Mutating a minibinder against MucA

The starting design is a 65-residue minibinder that lays two strands against strands of its target, the protein MucA from Gammaproteobacteria.

Target sequence: MVEARVSAGFPSPAEDYAETYLSLDELVNVRAPSVYLVRAGGDSLNGVGIFDGDVLVVDRAAVANQGEVVIALVDGEFTAKLLSYDQDGRPMLLPANPAYPAIILQEGEQLEIWGVVTDNLHSLRRR

Starting design: MEIELIQKINPDSEYYLDLDELREVKEEAEEEGKPVYVYREGDKLFVSTEEREDADELWVLSPLN

Predicted starting complex, target first:
């Protein structure tokens, strides 16, 4: 029992290839969606069509590019903002609402992007 | 913008949004000039170019560019 589980827990490259070329359970797990649904609160992204109460489709496997809406960790809190870069290539997190400030990362500060928002779900039940 | 996690989708869950299926429905919607809807029935999510008013929840999808 113990030997079998330990040996199976450290797979060889041949198992990885088999998963890639054949429809093995491990290949399915690697290709499983890394998608999360999050509810948006507030109005800082109204300018890009995201409103309070909308549901955002977030892809954690995507690479974030300039101009995309991202979920980022800032000061210990998750927030949704537009990803942008200044002339020196430093990341900035922008609102899509002039009532809110941009978040400009200083040298030595670290931007952690949790995922990229790919779609917005707007409820057909109006409030 | 504040966010709240509603649903975590993982490989062992039946309740998830399939990105390949979503892509196929988006292509169909563009070709036919129709909206893309997401709807929930019980613990499952579905995508379609047709509205289901009797679903438990119904959304219209807007891609972000």

The binder's first strand pairs with the target from Val35 to Gly41, and its last strand with target Asn120 to Leu124. Near either end, binder Met1 and Leu64 rest on largely hydrophobic patches. Nothing here comes from experiment: both the structures and the effects on binding are computed. Each round mutates the reference, meaning the best design so far.

1. What do Leu22Asn and Leu61Asp do, where Leu22 grazes target Asp119 and Leu61 lies against target Asp119 and Leu121? Predicted affinity falls sharply, and no reliable pose emerges. Repulsion between the two aspartates may contribute.

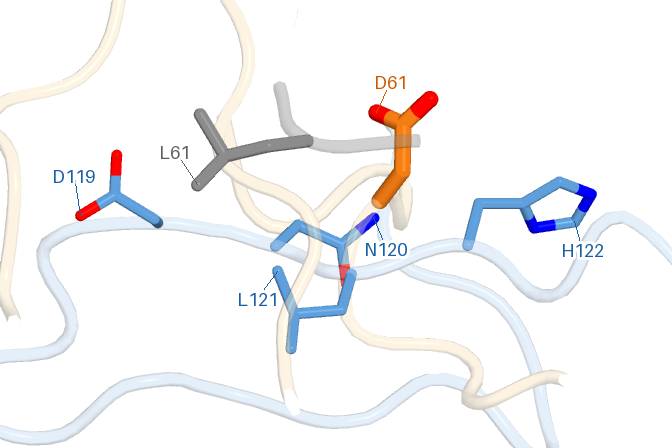
Leu61Asp overlaid on the reference pose near target Asp119 and Leu121, with the old side chain gray, the new orange and the target blue. In every panel, a dashed line is a polar contact in that particular model; the text goes by what most predictions agree on, which may be fewer bonds.

2. What about Glu2Ser and Leu64Met, where Glu2 pairs with target Gly41 and Leu64 sits among target Ile50, Val69 and Val117? The variant is predicted to bind far better and becomes the reference. Ser2 adds a hydrogen bond to the backbone of target Gly41, while flexible Met64 keeps much of leucine's patch. Either could be responsible.

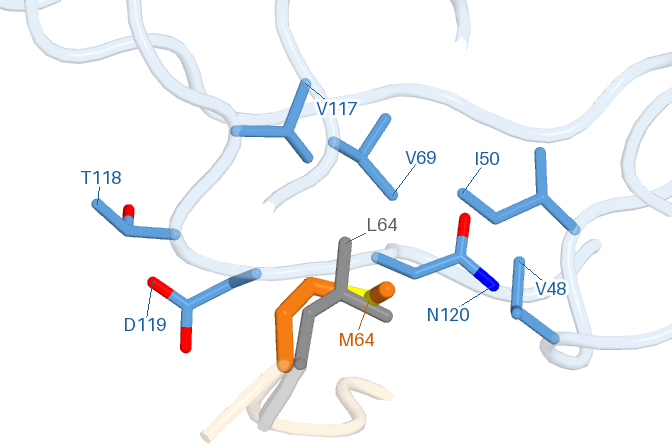
Leu64Met beside target Ile50, Val117 and Thr118.

3. How do Met1Val and Asp54Asn fare, given that Met1 nestles among target Leu45, Ile50 and Ala80, and Asp54 skims target Arg125 and Arg127? Predicted affinity falls. Val1 loses target Gly41, Asp43 and Ile50, probably for lack of reach, and Asn54 makes no lasting contact.

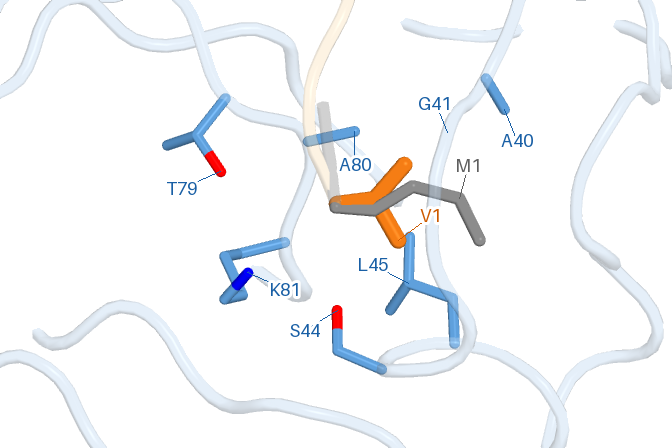
Met1Val among target Ala40, Leu45 and Ala80.

4. What follows from Met64Leu and Asn65Pro, when Met64 bonds to the backbone of target Thr118 and Asn65 has no regular partner? This design is predicted to bind much worse. Pro65 reaches target Val48, but the backbone bond disappears, perhaps because proline constrains the tail.

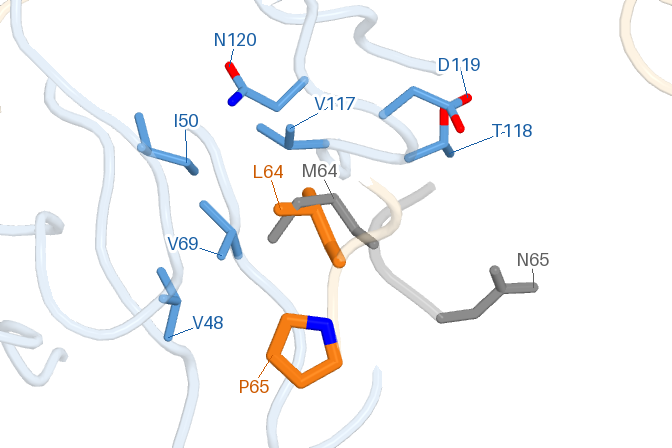
Met64Leu and Asn65Pro near target Val48, Ile50 and Thr118.

5. What happens with Leu5Phe and Ile9Asn, where both old residues touch target Tyr36, and Ile9 also target Pro33 and Val35? Predicted affinity rises, and both mutations are carried forward. Phe5 additionally meets target Gly9, Phe10 and Pro11, while Asn9 pairs with the backbone of target Val35. Broader packing and strand pairing may both help.

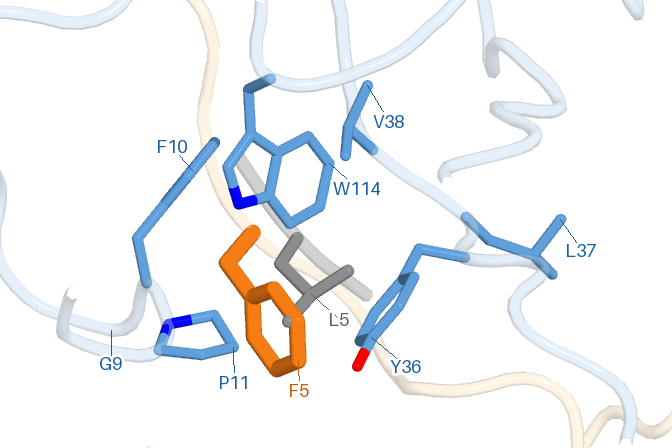
Leu5Phe beside target Phe10, Pro11 and Tyr36.

6. What comes of Ala55Glu and Val60His, where Ala55 hydrogen-bonds to target Arg125, and Val60 pairs with target His122 and touches target Leu124? Predicted affinity drops steeply, and the binder cannot be placed with confidence. Histidine may be too bulky and polar for valine's spot.

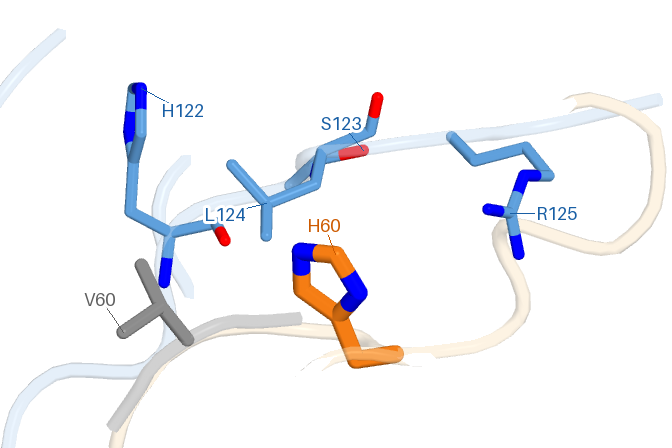
Val60His overlaid on the reference pose near target His122 and Leu124.

7. How about Gln7Val and Pro63Val, with Gln7 lying on target Leu37 and Pro63 brushing target Thr118 and Asp119? The pair is predicted to bind far worse. Val7 keeps the backbone bond to target Leu37 but loses the packing, and binder Phe5 leaves target Pro11 and Tyr36. Losing proline's rigidity might also matter.

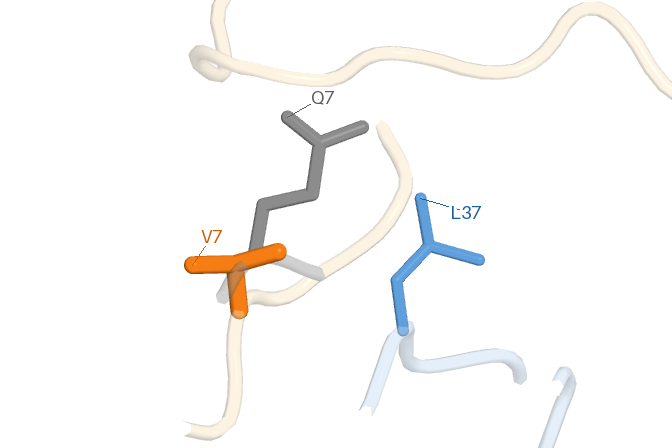
Gln7Val beside target Leu37.

8. What do Lys8Tyr and Asn9Phe change, given that Lys8 rests on target Tyr36 and Asn9 pairs with target Val35? Predicted affinity falls. Tyr8 only grazes target Arg39, and Phe9 meets target Tyr36 and Leu37. The lost backbone bond at binder position 9 is a plausible cost.

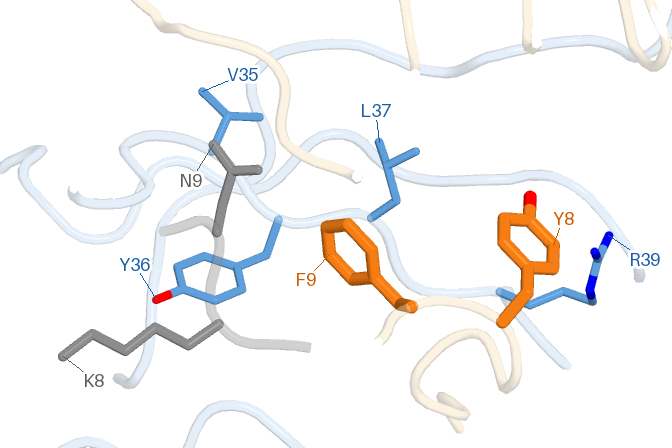
Lys8Tyr and Asn9Phe near target Tyr36 and Leu37, with the old binder overlaid on the new pose.

9. What if Asn9Leu and Leu19Tyr replace two residues touching target Val35? The result is predicted to bind worse. Tyr19 adds target Ala32 and Ser34, but Leu9 moves to target Val6 and gives up its backbone pairing, which may outweigh those additions.

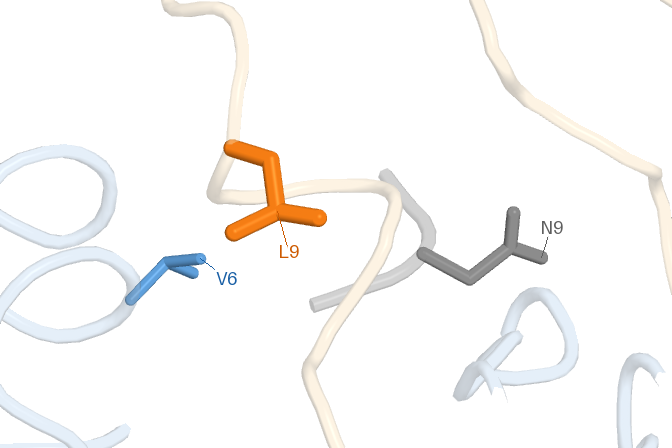
Asn9Leu near target Val6, with the old binder overlaid on the new pose.

10. How do Phe5Leu and Met64Leu compare, where Phe5 spans target Gly9 to Pro11 and Tyr36, and Met64 touches target Val48, Ile50 and Val117? Predicted affinity falls. Leu5 trades target Gly9 and Pro11 for Val6, and Leu64 trades target Val48 for Asn120. Leucine may fit one or both sites less well.

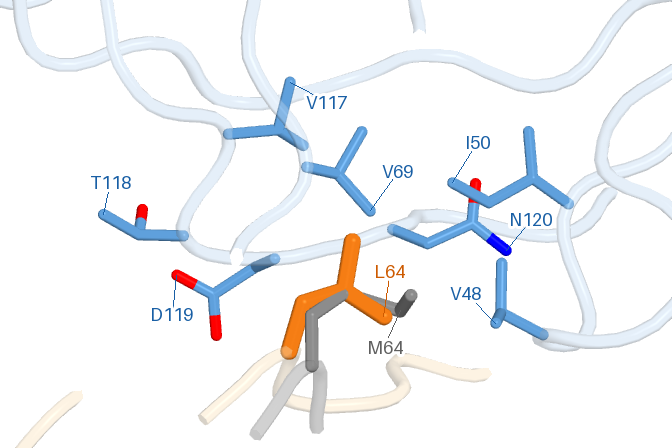
Met64Leu among target Val48, Ile50 and Asn120.

11. And Asn9Ile with Met64Leu, altering residues that touch target Val35 and Val48, respectively? Here the fall in predicted affinity is large. Leu64 again misses target Val48, and Ile9 touches target Leu37 without the backbone bond to Val35, suggesting a loosened strand end.

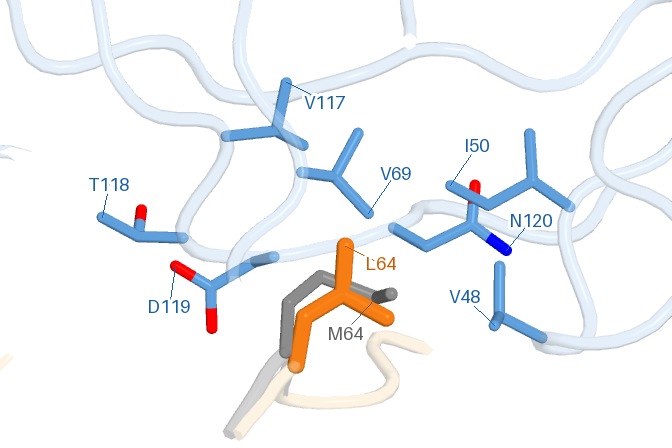
Met64Leu near target Val48, Val117 and Thr118.

12. What is the effect of Val38Asn and Glu53Asp, where binder Val38 contacts target Leu121 and Glu53 hydrogen-bonds to target Arg127? The variant is predicted to bind much worse and has no dependable pose. A polar amide probably suits the leucine surface poorly.

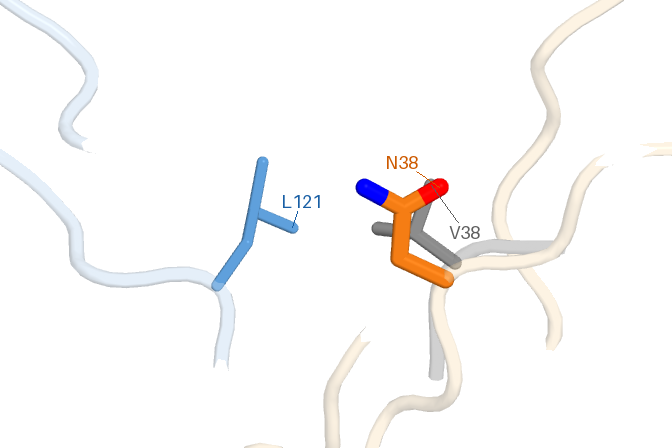
Val38Asn overlaid on the reference pose beside target Leu121.

13. What about Ser2Ile and Glu4Met, at residues paired with target Gly41 and Arg39? Predicted affinity falls heavily, leaving the pose uncertain. Isoleucine lacks serine's hydrogen-bonding hydroxyl, which could be part of the cause.

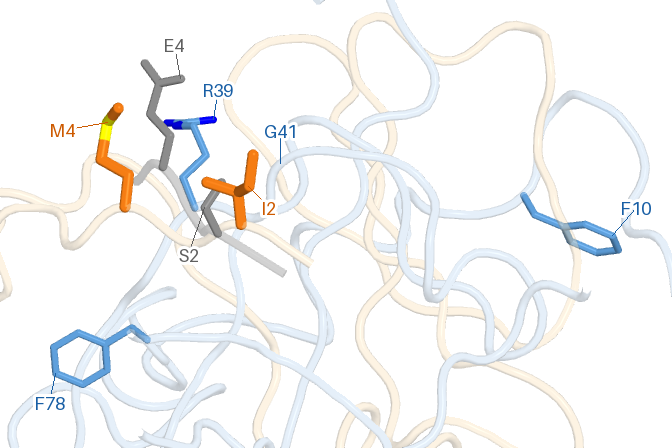
Ser2Ile and Glu4Met near target Arg39 and Gly41.

14. Where do Phe5Leu and Ser62Ala lead, given that Phe5 touches target Phe10 and Tyr36, and Ser62 pairs with target Asn120? The design is predicted to bind far worse, with no trustworthy placement. Leu5 allows a pose in earlier designs, so suspicion falls on Ala62 or the combination.

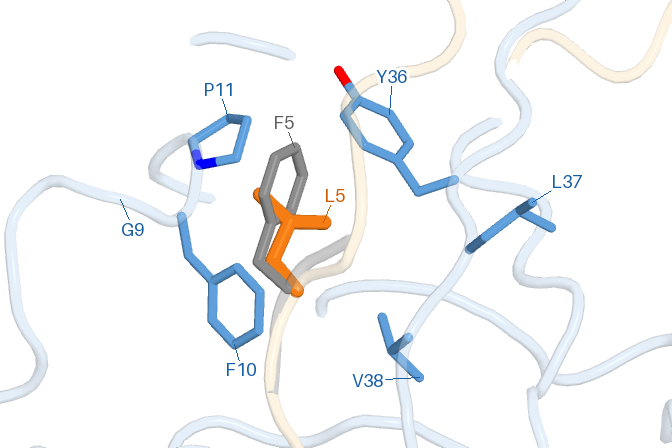
Phe5Leu near target Phe10, Pro11 and Tyr36.

15. How do Tyr37Glu and Leu61Ile fare, with Tyr37 against target Leu124 and Leu61 against target Asp119 and Leu121? Predicted affinity falls sharply. Ile61 keeps both partners, whereas Glu37 hardly reaches target Leu124, so lost hydrophobic cover is a likely contributor.

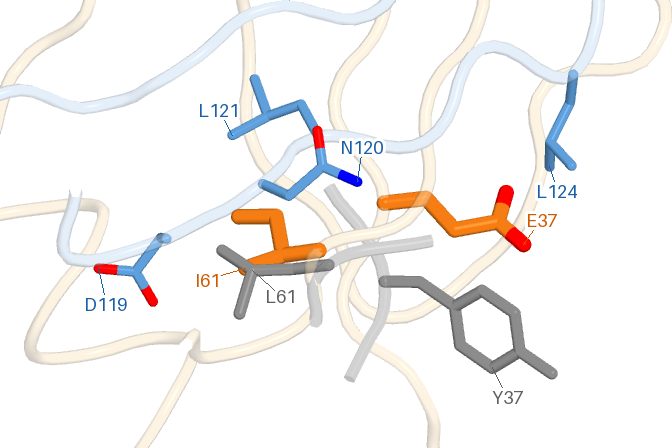
Leu61Ile and Tyr37Glu beside target Leu121 and Leu124.

16. What do Ser2Thr and Leu58Glu bring, where Ser2 bonds to target Gly41 and Leu58 lies along target Leu124 and Arg125? This variant is predicted to bind worse. Thr2 preserves both hydrogen bonds, but Glu58 loses target Arg125 despite their opposite charges, as does binder Glu51. Nonpolar packing seems more useful here than added charge.

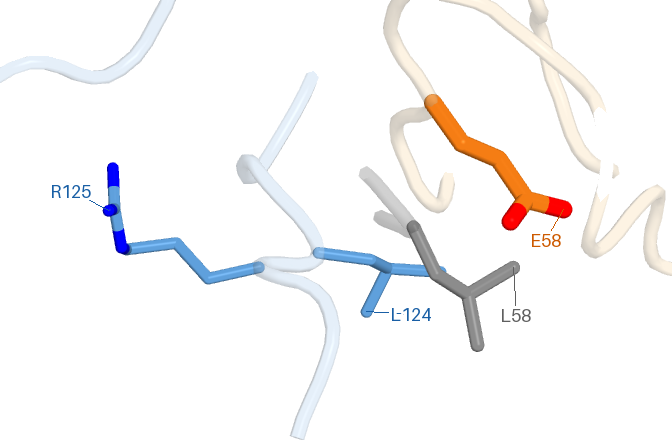
Leu58Glu beside target Leu124 and Arg125.

17. What happens with Glu53Lys and Trp59Phe, when Glu53 bonds to target Arg127 and Trp59 covers target Leu121 to Ser123? Predicted affinity is much lower. Phe59 retains those contacts and adds target Val55, while Lys53 loses its bond and merely skims target Arg125. Positive charge may be unwelcome beside these arginines.

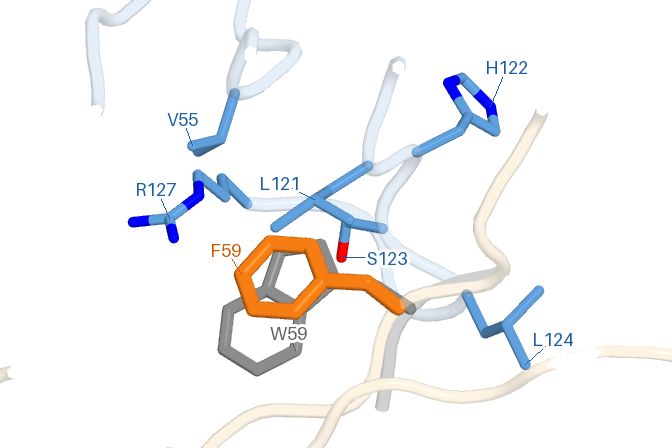
Trp59Phe near target Val55, Leu121 and Ser123.

18. What comes of Gln7Gly and Lys8Arg, where Gln7 lies on target Leu37 and Lys8 on target Tyr36? The design is predicted to bind better and becomes the reference. Gly7 keeps the backbone bond, Arg8 stays on the tyrosine, and binder Phe5 shifts to target Val38, Phe78 and Trp114. That shift also occurs in losing rounds, so the contacts leave the gain unexplained.

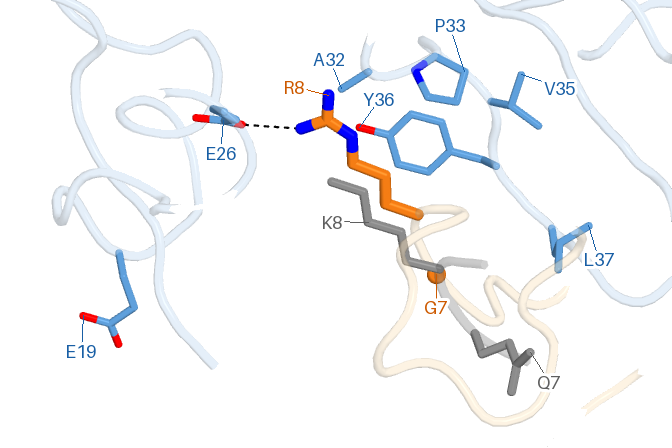
Lys8Arg and Gln7Gly near target Tyr36 and Leu37.

The best design overall comes from round 18. It carries Glu2Ser, Leu5Phe, Gln7Gly, Lys8Arg, Ile9Asn and Leu64Met, has a confidently modelled interface, and is predicted to bind far better than the start.

Final design: MSIEFIGRNNPDSEYYLDLDELREVKEEAEEEGKPVYVYREGDKLFVSTEEREDADELWVLSPMN

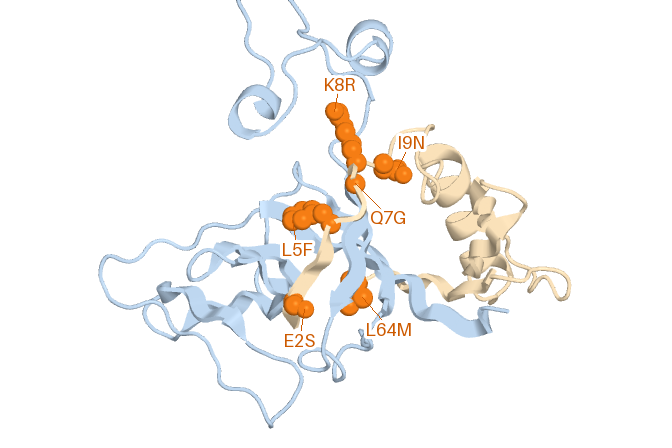
The final complex, with the target pale blue, the binder pale orange and side chains that differ from the start as orange spheres.

What does MucA want from a binder? Because the mutations come in pairs, preferences at single positions are inferences. The predictions favor two backbone-paired strands supported by hydrophobic side chains. Along the binder's first strand, they favor a long Met1 reaching target Ile50, a small hydroxyl at position 2 for target Gly41, and nonpolar Ile3, Phe5 and Ile6 around target Val38. Gly7 and Arg8 do well together, followed by an Asn9 that pairs with target Val35.

On the other side, the predictions favor nonpolar or aromatic residues at binder positions 37, 38 and 58 to 61, covering target Leu121 to Leu124, with serine at binder position 62 and methionine at 64. They disfavor charged or strongly polar replacements on that hydrophobic surface, positive charge near target Arg125 and Arg127, and changes that break backbone pairing at the strand ends.